Q: A tyrosine on a target helix, flanked by histidines, marks this site on a bacterial Bro-N domain-containing protein. The binder is a 93-residue minibinder.

The target sequence is MMKRDLIVFEHERFELTGYDVWMTAGEIASLLGVTIMKVRCIINRMRSQLAVNLDLISKYDLLESGYKDELYNLECVIAISYHVHTGLASEFRRWICDRVTRRKERAMIVYL

The starting binder is MIEKLEEILEKYFDALDNLDYDDEEVTDEDIEELIEILENFSEEFGNLLLARLLTLNEEESAEVIKIFDSAYEGFEEKFKKKMSKKLKKKAKQ

Structure prediction before any mutation:
Amino acid sequence: MMKRDLIVFEHERFELTGYDVWMTAGEIASLLGVTIMKVRCIINRMRSQLAVNLDLISKYDLLESGYKDELYNLECVIAISYHVHTGLASEFRRWICDRVTRRKERAMIVYL
Amino acid sequence: MIEKLEEILEKYFDALDNLDYDDEEVTDEDIEELIEILENFSEEFGNLLLARLLTLNEEESAEVIKIFDSAYEGFEEKFKKKMSKKLKKKAKQ
Repeated sequence: MMKRDLIVFEHERFELTGYDVWMTAGEIASLLGVTIMKVRCIINRMRSQLAVNLDLISKYDLLESGYKDELYNLECVIAISYHVHTGLASEFRRWICDRVTRRKERAMIVYL
Repeated sequence: MIEKLEEILEKYFDALDNLDYDDEEVTDEDIEELIEILENFSEEFGNLLLARLLTLNEEESAEVIKIFDSAYEGFEEKFKKKMSKKLKKKAKQ
């Protein structure tokens, strides 16, 4: 079973469980406040339009539920957030930029 | 590295500006066109961001995210102004 980290929106704020983020399309959809079909459409279009190795952005692995699913890395989640124009996506983009800036400015003992 | 981002910004800022001169009567088609500009911008923007992030280490990625987000906010603000102006004008018709 794969151990992975997530970004979630709970209790009126974004929370990160660790720095090794891998999320399903459904989890990304919940995070950004859109349908899973919208997320899948964005991913499919990115795949068709970008000349990148898909193994760099995703992997197929066993979840805690016991089912296998495709997981997308943090870079992909961030990119998807700029394809989406919901209030949650706007708040997520602000949250990510703030964390990236603070993490760089803080000592290395604070990883996220 | 920023040249492609600047090209995308110039293209879509110009697209937004060209809509200002179709202002005698605001139609549903004008609103749909404005939305399409946002969607097309977002697709090119998000695709470029992903391509860049996949080639960068953590420190470089942080810098690129800051630059791209600042650019996105600038476009989003202009888009919101244009949309608000169009919607107010349509309501007065």

How should its mutations be judged?

A: Each candidate is compared with the reference, the best design so far. Every structure and every gain, loss or neutral effect is a computed estimate rather than a measurement.

Q: What does E58A do, in the binder's third helix?

A: It is predicted to leave binding unchanged. Glu58 only grazes target Arg103, and alanine only grazes target Tyr111, so little seems at stake.

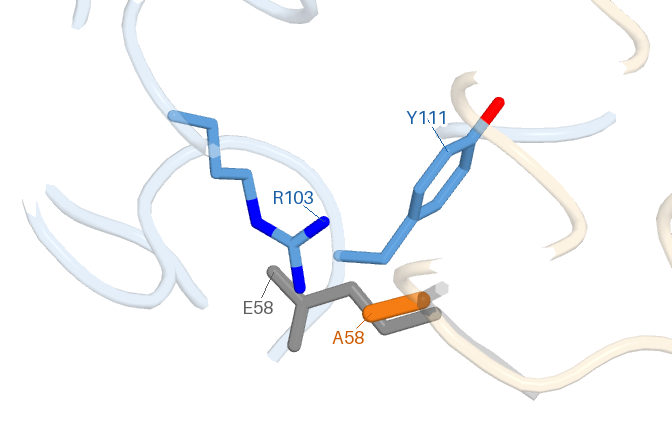
E58A near target Arg103 and Tyr111, with the old side chain gray, the new one orange and target residues blue. Dashes in these pictures mark polar contacts in a single prediction; the description keeps to bonds found in a majority of the models.

Q: And E58P?

A: Predicted binding again holds level. Proline trades the glancing Arg103 contact for a place against target Ile109, without evident benefit. The starting design remains the reference.

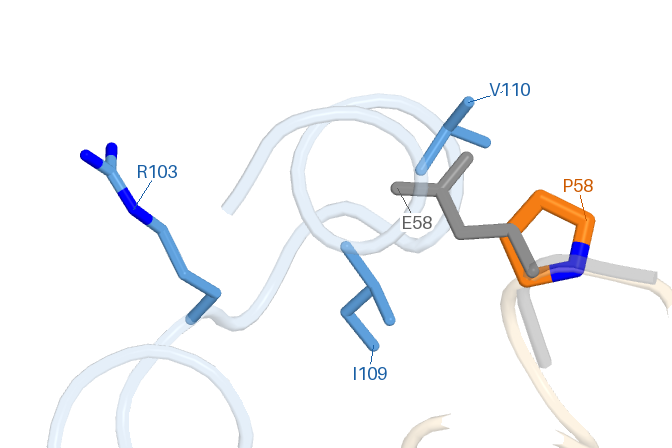
E58P with target Arg103, Ile109 and Val110.

Q: What about S42G/S61K, in the second and third helices?

A: The pair is predicted to boost binding and becomes the reference. Gly42 gives up serine's hydrogen bond to target His85. Ser61 had no lasting contact, whereas Lys61 lies against target Glu75 and forms a salt bridge. Binder Asn47 also gains a hydrogen bond to target His83, and binder Ile65 meets target Cys97. The charge pairing is a plausible cause, but neither mutation is tested alone.

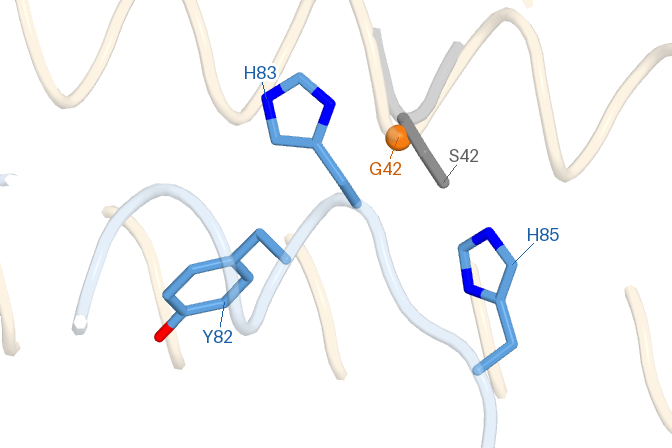
S42G with target Tyr82, His83 and His85.

Q: What follows from G42D?

A: It is predicted to diminish binding. Glycine merely brushes target Tyr82, His83 and His85, while aspartate hydrogen-bonds to both histidines. However, binder Glu43 and Asn47 lose their hold on His83, and the Ile65 contact with Cys97 disappears. The new bonds may cost more in neighboring fit than they return.

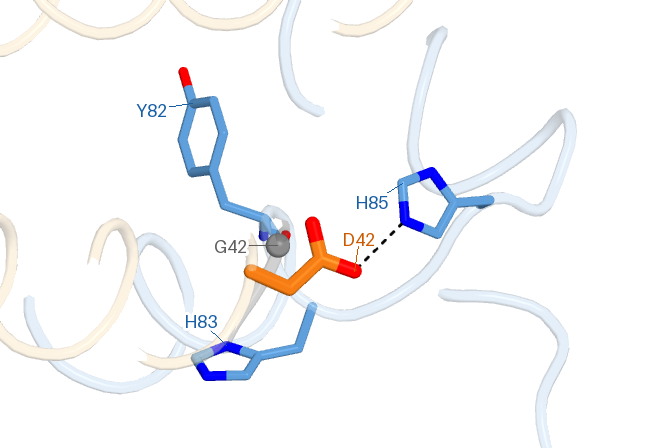
G42D with target Tyr82, His83 and His85.

Q: How does L49I/A62T fare?

A: This candidate is predicted to destabilize the complex. Ile49 keeps leucine's contact with target Tyr82 and adds target Ala79, while Thr62 meets target Val100 as alanine did. The contacts don't explain the loss, though both new residues are beta-branched, which helices tend to disfavor.

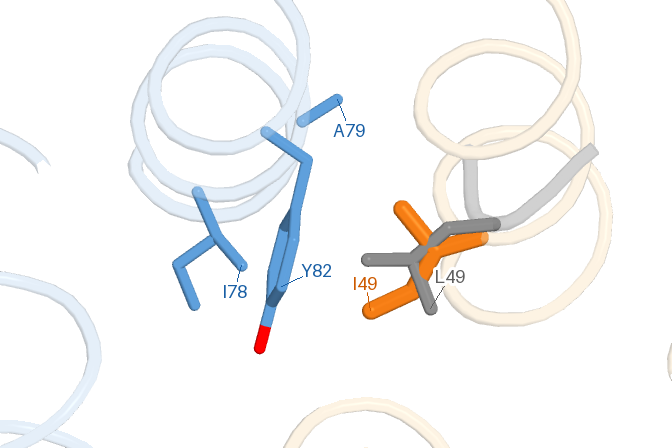
L49I with target Ile78, Ala79 and Tyr82.

Q: And D69L, in the third helix?

A: It is predicted to stabilize the complex, and it joins Gly42 and Lys61 in the reference. Asp69 had a hydrogen bond to target Tyr82 and a salt bridge with target Arg94. Leucine gives up both and nestles against target Arg93, Arg94 and Cys97. Arginine side chains have long hydrocarbon stems, so this patch probably suits a nonpolar partner better than a carboxylate that must shed water.

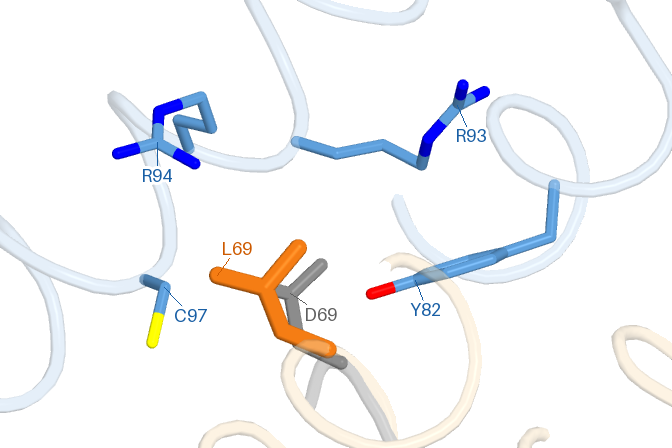
D69L with target Tyr82, Arg93, Arg94 and Cys97.

Q: What happens with G46K/E73P?

A: The pair is predicted to diminish binding sharply, and no reliable bound arrangement emerges. Gly46 lies close to target Ala79, Tyr82 and His83, where lysine may not fit. Proline removes Glu73's salt bridge with target Arg94 and could distort the third helix. Either might be responsible.

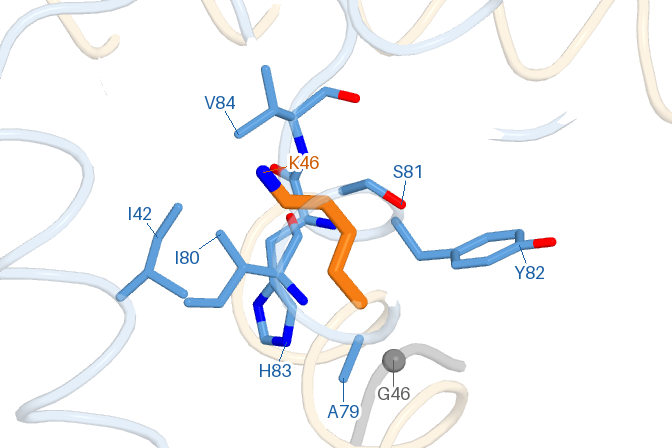
G46K laid onto the earlier design's pose, with target Ile42 and Ala79 through Val84.

Q: What about A62V/E76D?

A: No real change in binding is predicted. Val62 reaches target Val100, Thr101 and Lys104, where alanine now only skims Val100. Asp76 loses glutamate's faint contacts with target Ser90 and Arg93. The effects may be small or may cancel, and the reference stands.

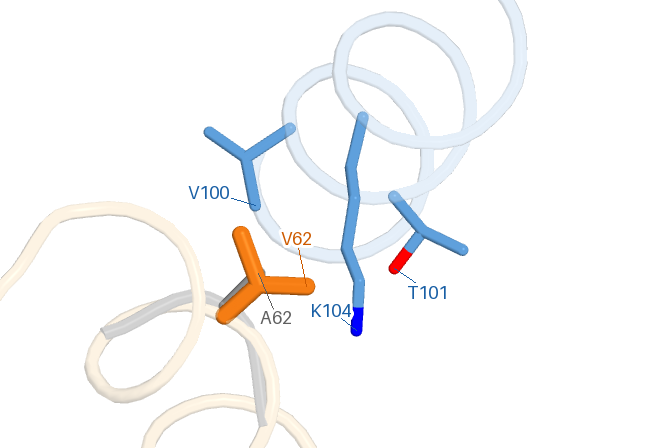
A62V with target Val100, Thr101 and Lys104.

Q: And E58R/F68I?

A: Together they are predicted to destabilize the complex greatly. Arg58 removes a like-charge approach to target Glu75 and rests on target Val110 and Leu112. Ile68, like phenylalanine, hardly reaches target Tyr82, but binder Leu69 loses its Arg94 contact. Since position 58 tolerates alanine and proline, Phe68 may be supporting the binder's fold, although arginine could also be at fault.

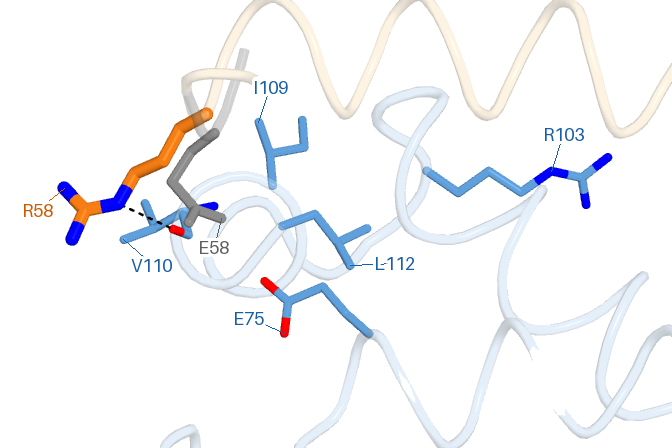
E58R with target Glu75, Arg103, Ile109, Val110 and Leu112.

Q: What does F45V do, in the second helix?

A: Its predicted effect on binding is neutral. Valine still touches target Tyr82, and binder Phe68 and Leu69 now engage that tyrosine too, perhaps compensating for the lost ring.

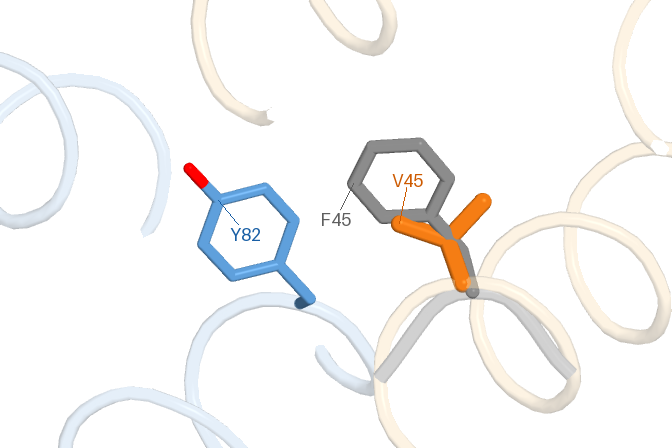
F45V with target Tyr82.

Q: And F45Y/L50M?

A: A steep drop in binding is predicted. Tyr45 still meets target Tyr82. Binder Leu50 sits among the target's Met46, Leu50, Ile57, Glu75 and Ala79, and methionine keeps most of these, exchanging Glu75 for Cys76. Farther away, binder Ile65, Leu69 and Tyr72 lose contacts with target Cys97, Arg94 and His85, respectively. The added hydroxyl or the longer methionine may shift how the helices sit.

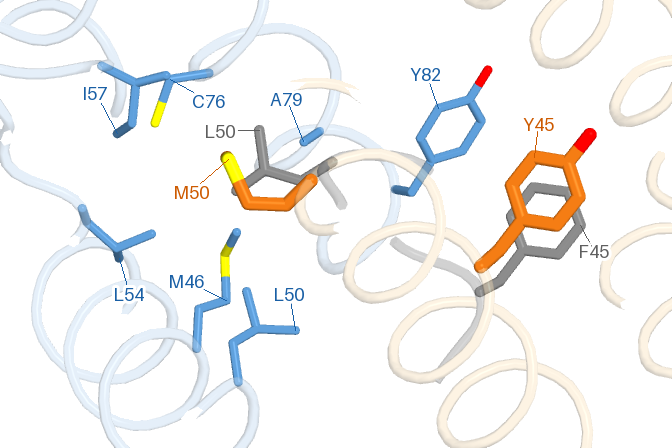
L50M and F45Y with target Met46, Leu50, Leu54, Ile57, Cys76, Ala79 and Tyr82.

Q: How does L53H fare, in the same helix?

A: It is predicted to diminish binding. Histidine lies against target Glu75 just as leucine does, and binder Glu76 gains a hydrogen bond to target Ser90. The contacts offer no clear cause, but a polar ring may fit less well than leucine.

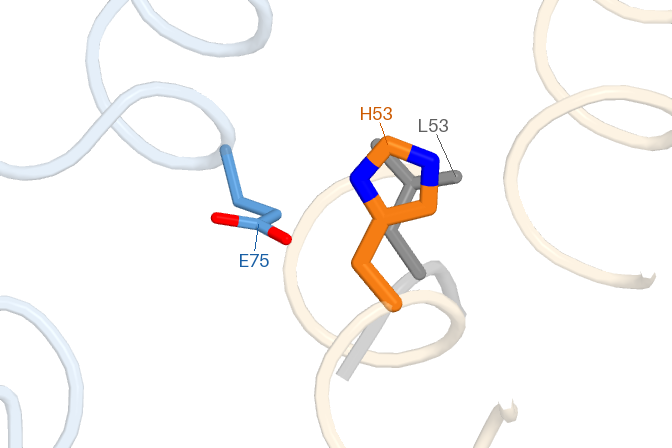
L53H with target Glu75.

Q: What about L50K/A51D?

A: This pair is predicted to destabilize the complex severely, leaving no trustworthy pose from which to read contacts. Lysine would put a charge into the largely hydrophobic pocket that binder Leu50 fills, and aspartate would add another where Ala51 brushes target Val52. Burying charge is a likely cost, though the two mutations can't be separated.

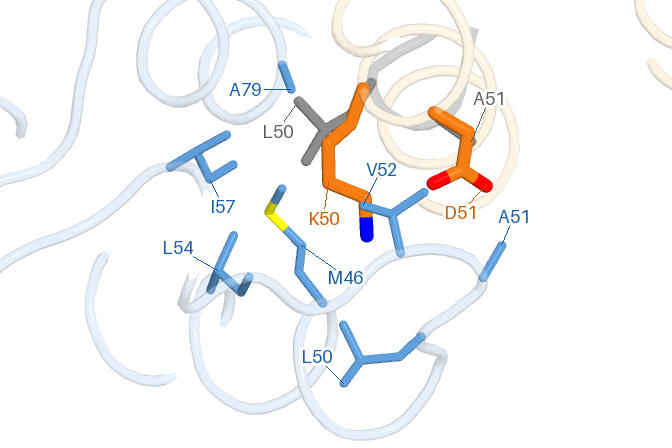
L50K and A51D laid onto the earlier design's pose, with target Met46, Leu50, Ala51, Val52, Leu54, Ile57 and Ala79.

Q: And N18A/A62I?

A: Binding is predicted to stay about the same. Position 18, in the binder's first helix, has no persistent target contact with either residue. Ile62 leans on target Val100 and Lys104, but binder Ile65 loses Val100, so one contact may simply replace another.

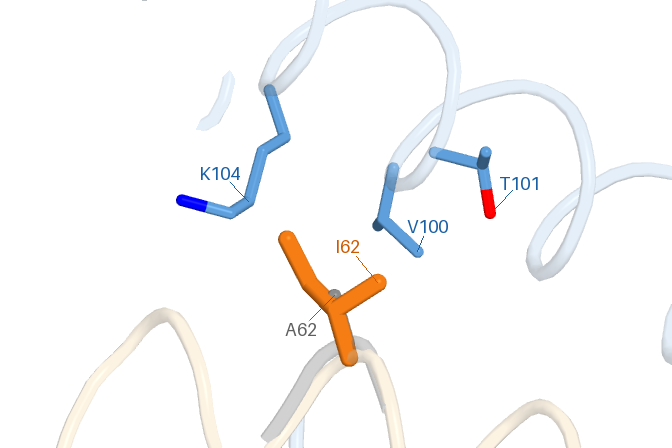
A62I with target Val100, Thr101 and Lys104.

Q: What does A62Q do?

A: It too is predicted to make little difference to binding. Glutamine extends beyond alanine to touch target Lys104 and hydrogen-bond to the backbone of target Val100. As with valine and isoleucine, added contact here brings no evident gain.

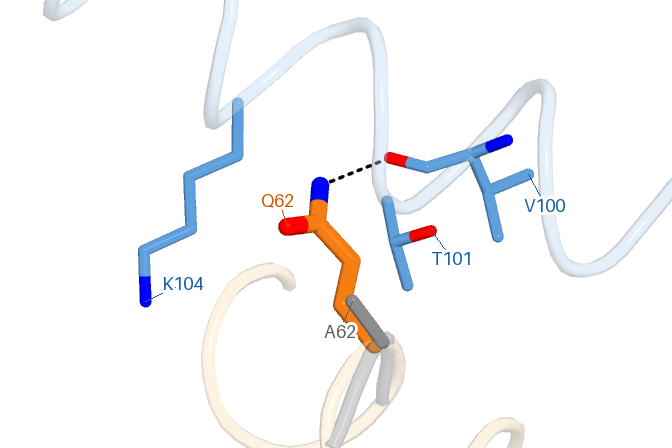
A62Q with target Val100, Thr101 and Lys104.

Q: And F45L/E58P?

A: The complex is predicted to be about as stable as the reference. Leu45 retains contact with target Tyr82, while Pro58 removes the like charge near target Glu75 and meets target Ile109. This agrees with the neutral results for F45V and E58P alone.

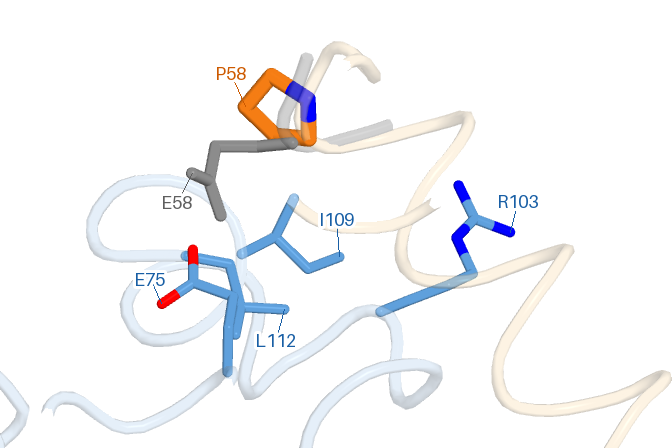
E58P with target Glu75, Arg103, Ile109 and Leu112.

Q: Which design comes out best overall?

A: The one carrying S42G/S61K/D69L, which is predicted to bind far better than the start and has a confidently modelled interface.

Its sequence is MIEKLEEILEKYFDALDNLDYDDEEVTDEDIEELIEILENFGEEFGNLLLARLLTLNEEEKAEVIKIFLSAYEGFEEKFKKKMSKKLKKKAKQ

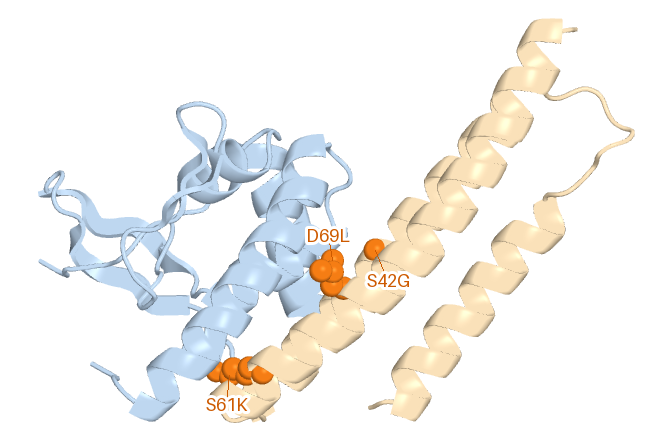
The final complex, with the target pale blue, the binder pale orange and side chains that differ from the start as orange spheres.

Q: What does this target want from a binder?

A: The predictions favor a hydrophobic second helix, with binder Leu50 in the pocket around target Met46, Ile57 and Ala79, and Leu53 and Leu54 alongside. Binder Leu49 and a nonpolar residue at 45, whether phenylalanine, leucine or valine, cover target Tyr82. On the third helix, they favor leucine over aspartate at 69, against target Arg93, Arg94 and Cys97.

Polar partners complete the modelled interface: binder Glu43 with target Arg45, Asn47 with Gln49 and His83, Lys61 with Glu75, and Glu73 with Arg94. Lys61 is favored together with glycine at 42, while positions 58 and 62 accept several residues without gain.

The predictions argue against aspartate at 42 and histidine at 53. Less certainly, since these mutations come in pairs, they discourage charge at 50 or 51, bulk at 46, proline at 73, and replacing Leu49, Leu50 or Phe68 even with another hydrophobic residue.